Scientist: The binder covers a surface made mostly of loops, with a few helix residues and a little strand, on a histidine phosphatase family protein from Pseudonocardia sp.

The target sequence is MAHRLLLLRHAKSCWDDPALADHDRPLAKRGRRAAEGVGEHLRDAGLRPGLVICSPSRRTRETLELLSLDGPEVRLEDAVYEASERDLTGVVRGLPEAVESVLLIGHNPAMGDLAARLCGQDRTEAAGRLREKFPTGALAVFETDKTWRDLEPSGTRLVSFRTPRNPDG

The starting design, a 78-residue minibinder, is MSKEEKELYKAYEKAIKVLEKKAKELGNEELAKMVESARYSPENFSAEMDEYLDEEEKKIVYEMLAKRRELKRKKKRQ

Backbone model:
Amino acid sequence: MAHRLLLLRHAKSCWDDPALADHDRPLAKRGRRAAEGVGEHLRDAGLRPGLVICSPSRRTRETLELLSLDGPEVRLEDAVYEASERDLTGVVRGLPEAVESVLLIGHNPAMGDLAARLCGQDRTEAAGRLREKFPTGALAVFETDKTWRDLEPSGTRLVSFRTPRNPDG
Amino acid sequence: MSKEEKELYKAYEKAIKVLEKKAKELGNEELAKMVESARYSPENFSAEMDEYLDEEEKKIVYEMLAKRRELKRKKKRQ
């Protein structure tokens, strides 16, 4: 049974108040609109994760809220905040195999690093764009023939890569 | 502060100065605010600043941030 991994970097942050602690930093207005756009895309593409793993920061939680998802189990996971790529891989590899589709909402550089690694030697235009930049609001969709425990670039393919500038992706 | 920690923080300060210079050169008020948030509080460093650093600068910053987080976790558990 194939597994689907959706990687979403939180939308654009608001810098009106630079004195806020990082964990408390909210989305900018354009970030909020971009997050709504990701939600619309997920519905239009039939991408319906059964599980969401979300960093507990304000900007990632706000991103999730604005997706307006219907019905997934949601886990706020401290390990995703300030994670390395290796930390994120560990979180995904620990998922129950019965979870068919997961959405991970987190932060760079770890999100971009994980996405780039899973692309492996993929030479498509989308993989190229992904390696150049994994901006705020970026969504990468991967499918793998491996179990979550054995997740690796081999056997994993990039299905789509969507960014606010390239929303049809 | 250990010798390793001092060298990493010195490299962080250098990266912050690079970002500050770019904010002025570009007239980029948002970048200036991101720099202000992170200048004396490395835990506030935003990956939204990454596009203004070269690969070596990014590597050094994230190595320092990772090490700082590791040391903070160890002290908190004690």

Colleague: Every structure and binding outcome here is computed, not measured.

Scientist: The first candidate has phenylalanine in place of the binder's Asn44, a loop residue that hydrogen-bonds to the backbone of target Asp22. What happens?

Colleague: Predicted binding is far weaker, and no reliable complex emerges. Phenylalanine cannot make that hydrogen bond, and its ring may be too bulky here.

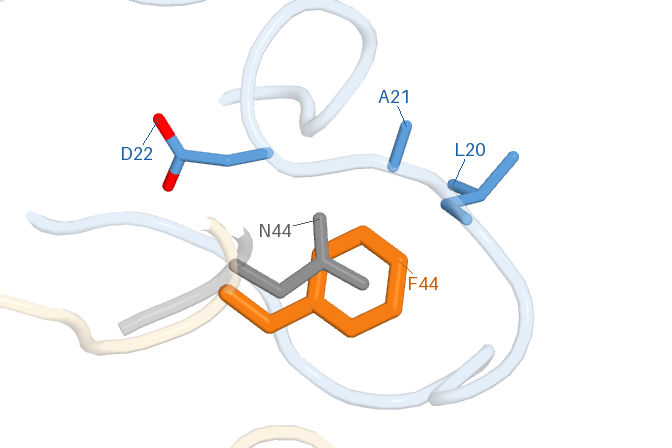
Phenylalanine in place of Asn44 near target Leu20, Ala21 and Asp22, with the old side chain gray, the new one orange and target residues blue. Here and below, any dashes link polar atoms that lie close in one sampled model; some don't hold up in repeat predictions, and the text doesn't count them.

Scientist: Binder Glu30, in helix 2, forms salt bridges with the target's Lys12 and Arg30 and rests against its Trp15. What about aspartate?

Colleague: The modelled interaction gets weaker. Aspartate only grazes Lys12 and Trp15, although binder Arg73 gains a salt bridge with target Asp87. The charge is unchanged, so the shorter reach is the likely problem.

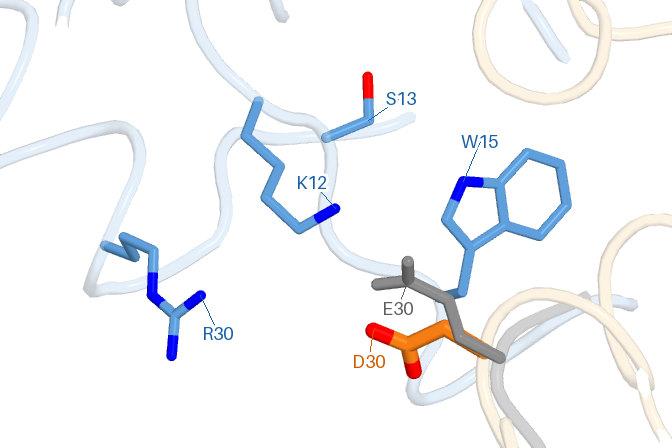
Aspartate in place of Glu30, with target Lys12, Ser13, Trp15 and Arg30.

Scientist: And alanine in place of binder Tyr62, which lies against target Pro109 from helix 4?

Colleague: That is computed to be highly unfavorable, leaving the binder's placement uncertain. Aromatic rings stack well on proline, and a methyl group probably cannot cover the same surface.

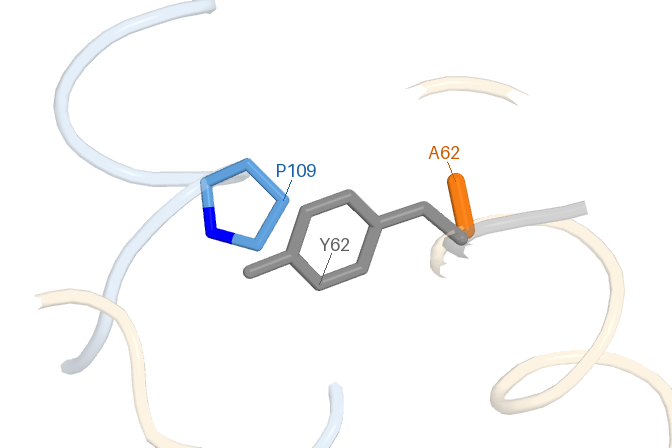
Alanine in place of Tyr62, overlaid on the earlier design's pose, with target Pro109.

Scientist: Binder Glu48, in helix 3, pairs with target Lys12, hydrogen-bonds to the side chain and backbone of Ser13, and touches Thr136. Suppose it becomes arginine.

Colleague: Predicted binding is much weaker. Arginine sits against Lys12, positive beside positive, and the Ser13 bonds disappear. Other contacts rearrange: binder Asp50 gains target Arg9 and Asn108, while binder Asn44 loses Asp22 and Glu51 loses Lys133. The site seems to need a hydrogen-bond acceptor, and repulsion probably adds to the cost.

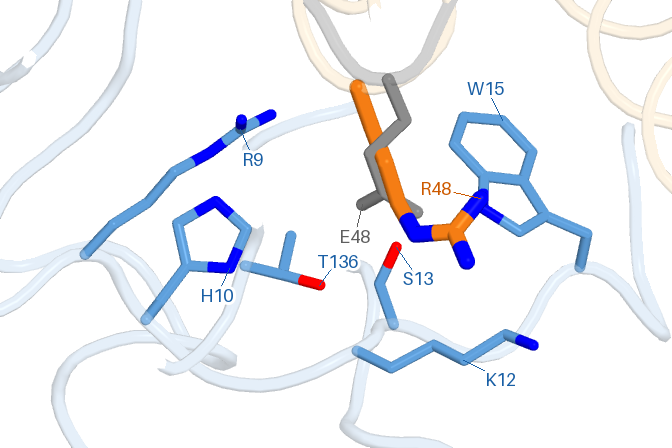
Arginine in place of Glu48, with target residues including Lys12, Ser13 and Thr136.

Scientist: What about leucine in place of binder Tyr40, in helix 2, which has no consistent contact with the target?

Colleague: This is predicted to be beneficial, and the candidate becomes the current lead. Leucine settles against target Ala19, plausibly adding a small hydrophobic contact that tyrosine does not hold.

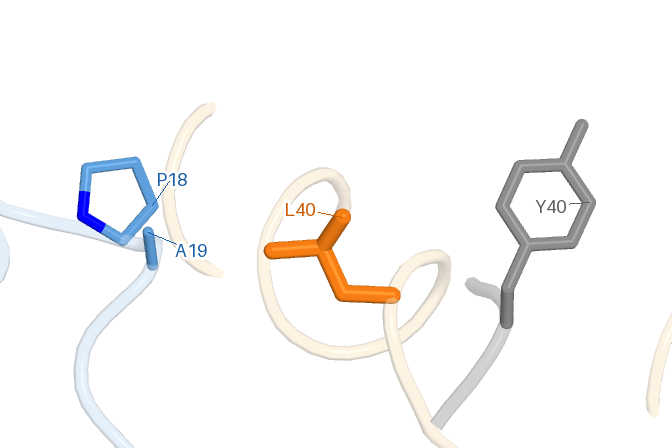
Leucine in place of Tyr40, with target Pro18 and Ala19.

Scientist: Keeping Leu40, take glutamine in place of binder Glu51, the helix 3 residue that forms a salt bridge with target Lys133.

Colleague: The modelled interaction gets far weaker, with no dependable binding arrangement. Glutamine is nearly the same size but uncharged, which suggests that the carboxylate matters.

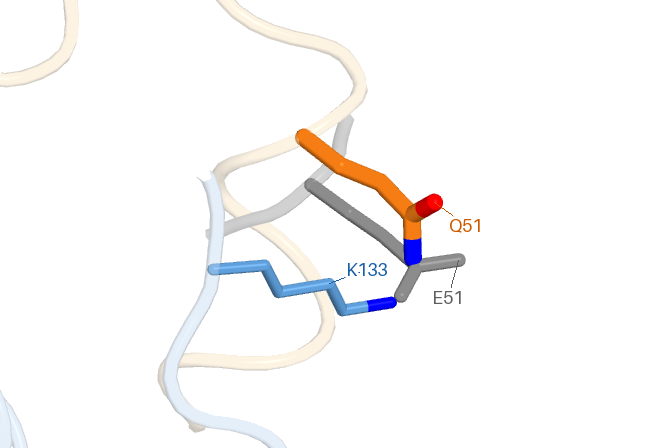
Glutamine in place of Glu51, with target Lys133.

Scientist: Binder Lys33, in helix 2, leans on target Trp15 and Pro18. How does valine fare?

Colleague: It is predicted to be neutral, so lysine stays. Valine touches both residues, apparently substituting for lysine's hydrocarbon stem. Meanwhile, target Trp15 gains a hydrogen bond from binder Glu48 and loses its contact with binder Ser37.

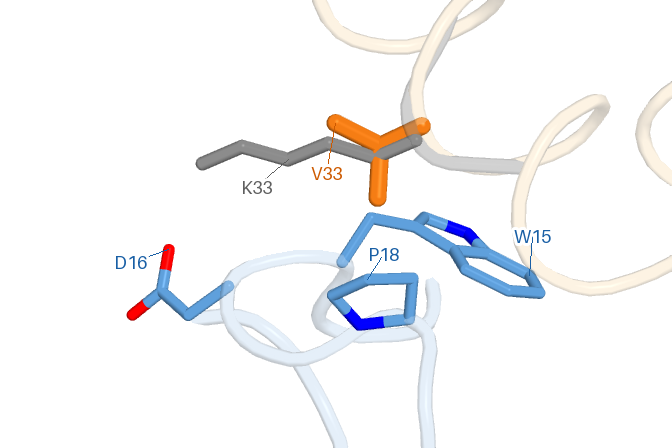
Valine in place of Lys33, with target Trp15, Asp16 and Pro18.

Scientist: Back at binder Glu30, with its salt bridges to target Lys12 and Arg30, what does arginine do?

Colleague: The change is predicted to be strongly deleterious, and the binder finds no convincing position. It would bring positive charge to a positive patch. Together with the aspartate result, this points to a need for both negative charge and length.

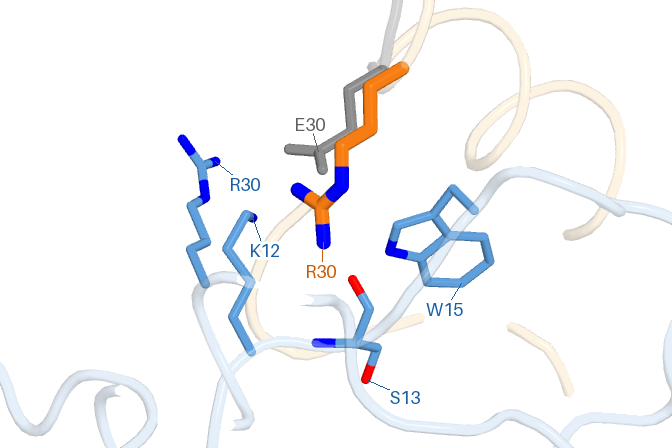
Arginine in place of Glu30, overlaid on the earlier design's pose, with target Lys12, Ser13, Trp15 and Arg30.

Scientist: Consider leucine in place of binder Ala47, in helix 3, which touches target Asn108.

Colleague: That is computed to be unfavorable. Leucine contacts target Tyr81, Glu82 and His107 instead. It reaches more residues, but may fit poorly in these fairly polar surroundings.

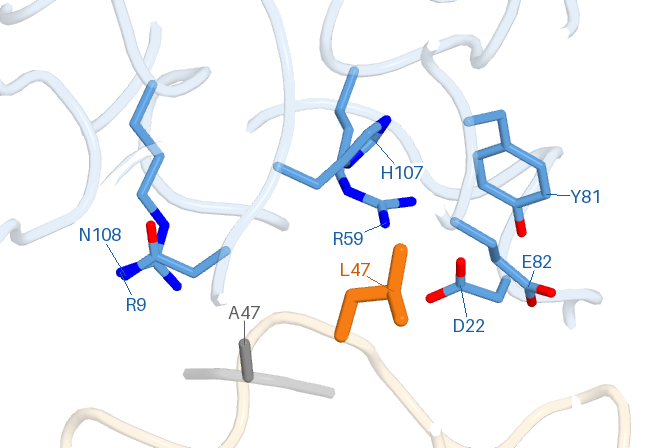
Leucine in place of Ala47, with target residues including Tyr81, Glu82, His107 and Asn108.

Scientist: And lysine in place of binder Arg73, in helix 4, which has no lasting target contact in the current lead?

Colleague: Predicted binding is stronger, and this becomes the current lead, with Leu40 retained. Lysine forms a salt bridge with target Asp87. Both side chains are positive, so the difference may lie in how readily each presents its charge.

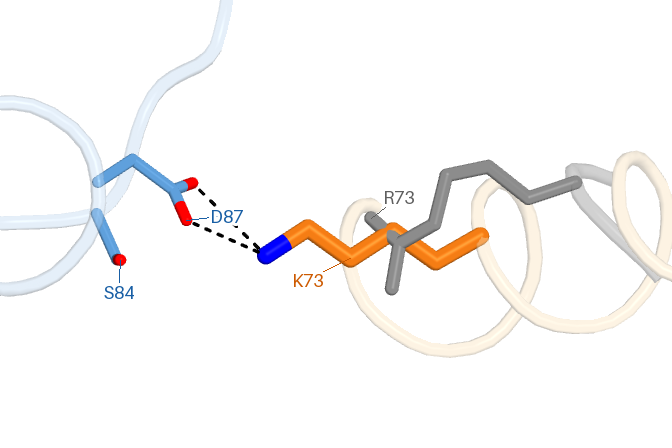
Lysine in place of Arg73, with target Ser84 and Asp87.

Scientist: In this lead, binder Arg69, also in helix 4, lies along target Ala83 and Ser84. What if it is serine?

Colleague: The modelled interaction gets much weaker, and no trustworthy complex forms. Serine is probably too short to cover that loop, and it also removes a positive charge near target Glu82 and Asp87.

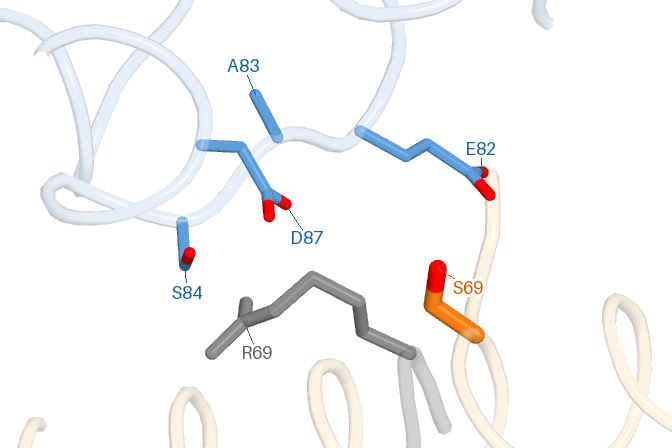
Serine in place of Arg69, overlaid on the earlier design's pose, with target Glu82, Ala83, Ser84 and Asp87.

Scientist: What about lysine in place of binder Glu25, in helix 1, which makes no regular contact with the target?

Colleague: Predicted binding is essentially unchanged, and the current lead stands. Lysine makes no regular contact either, so the charge reversal is presumably too remote to matter.

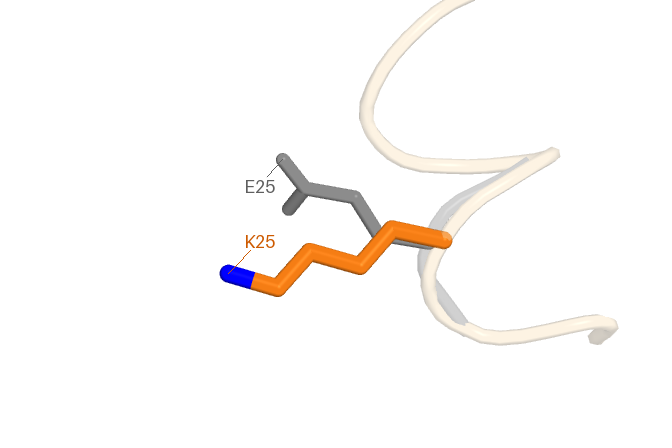
Lysine in place of Glu25, with no target residue close enough to draw.

Scientist: Binder Lys33 now has a salt bridge with target Asp16, besides touching Trp15 and Pro18. How does glutamine compare?

Colleague: It is predicted to be neutral and is not carried forward. Glutamine keeps the Trp15 and Pro18 contacts and trades the salt bridge for a hydrogen bond to the Trp15 backbone. The backbone of binder Ala47 also bonds to target Arg9. As with valine, the charge appears dispensable.

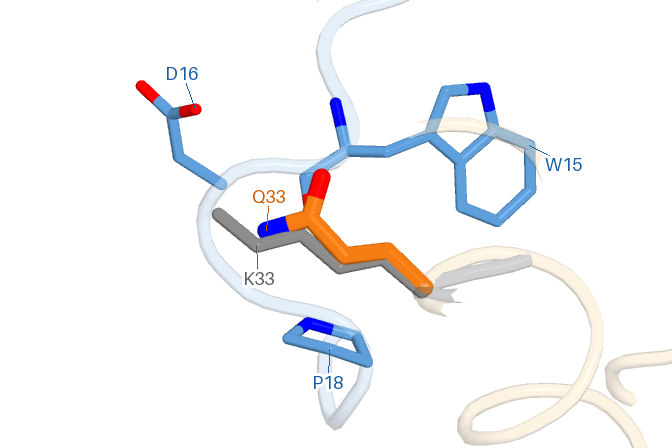
Glutamine in place of Lys33, with target Trp15, Asp16 and Pro18.

Scientist: In the current lead, binder Glu48 hydrogen-bonds to target Ser13 and touches Thr136. What does phenylalanine do there?

Colleague: That is computed to be very unfavorable, with no well-defined placement. Like arginine, phenylalanine is bulkier and cannot accept the hydrogen bonds, so repulsion alone is unlikely to explain this position's sensitivity.

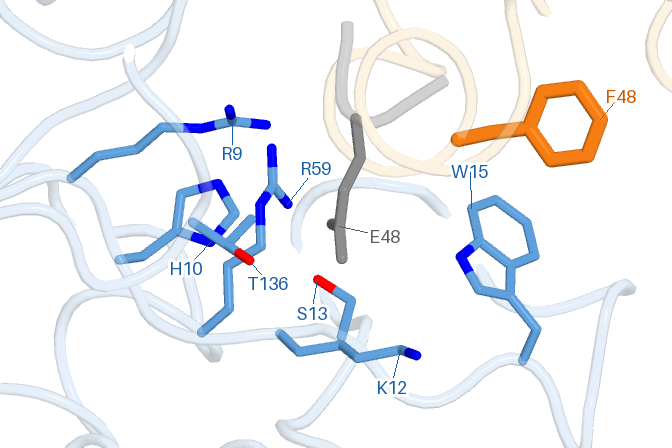
Phenylalanine in place of Glu48, with target residues including Lys12, Ser13 and Thr136.

Scientist: And aspartate in place of binder Ser46, a loop residue tucked against target Trp15?

Colleague: Predicted binding is far weaker, and the arrangement of the complex is unresolved. A carboxylate may be costly to bury beside the tryptophan ring, with target Asp22 also nearby.

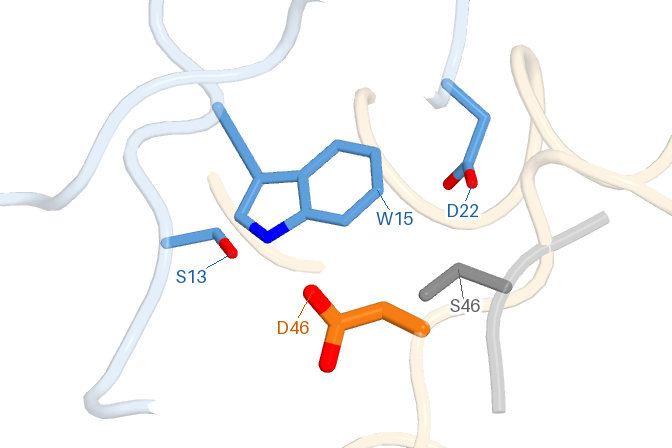
Aspartate in place of Ser46, overlaid on the earlier design's pose, with target Ser13, Trp15 and Asp22.

Scientist: Which design comes out best overall?

Colleague: The one with leucine in place of Tyr40 and lysine in place of Arg73. Its predicted binding is stronger than the starting design's, and its interface is modelled with confidence.

Its sequence is MSKEEKELYKAYEKAIKVLEKKAKELGNEELAKMVESARLSPENFSAEMDEYLDEEEKKIVYEMLAKRRELKKKKKRQ

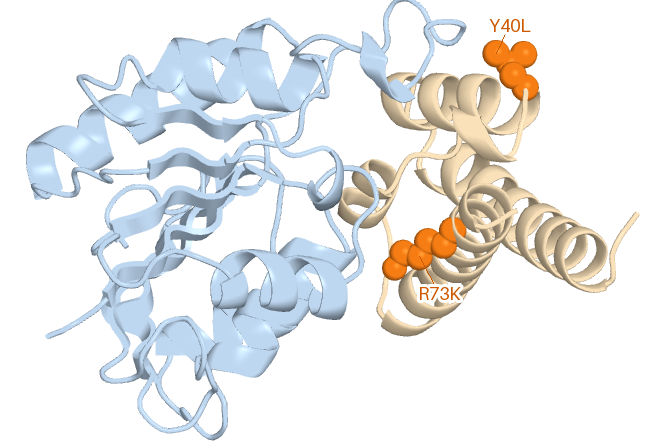
The whole final complex, with the target pale blue, the binder pale orange and the side chains that differ from the start as orange spheres.

Scientist: So what does this target want from a binder?

Colleague: The predictions favor glutamate at binder positions 30, 48 and 51. In the final model, these reach target Lys12, Ser13 and the loop holding Lys133 and Thr136, respectively. Helix 2 covers the target's Trp15 and Pro18, with position 33 accepting lysine, valine or glutamine, while leucine at 40 meets Ala19. Asparagine is preferred at binder position 44, and small, uncharged side chains at 46 and 47. Helix 4 does best with tyrosine at 62 against target Pro109, a long arginine at 69 along Ala83 and Ser84, and lysine at 73 facing Asp87.

The predictions argue against shortening Glu30, neutralizing Glu51, putting positive charge near target Lys12, or placing an acid at binder position 46. They also disfavor added bulk at 44, 47 and 48, and trimming the large side chains at 62 and 69.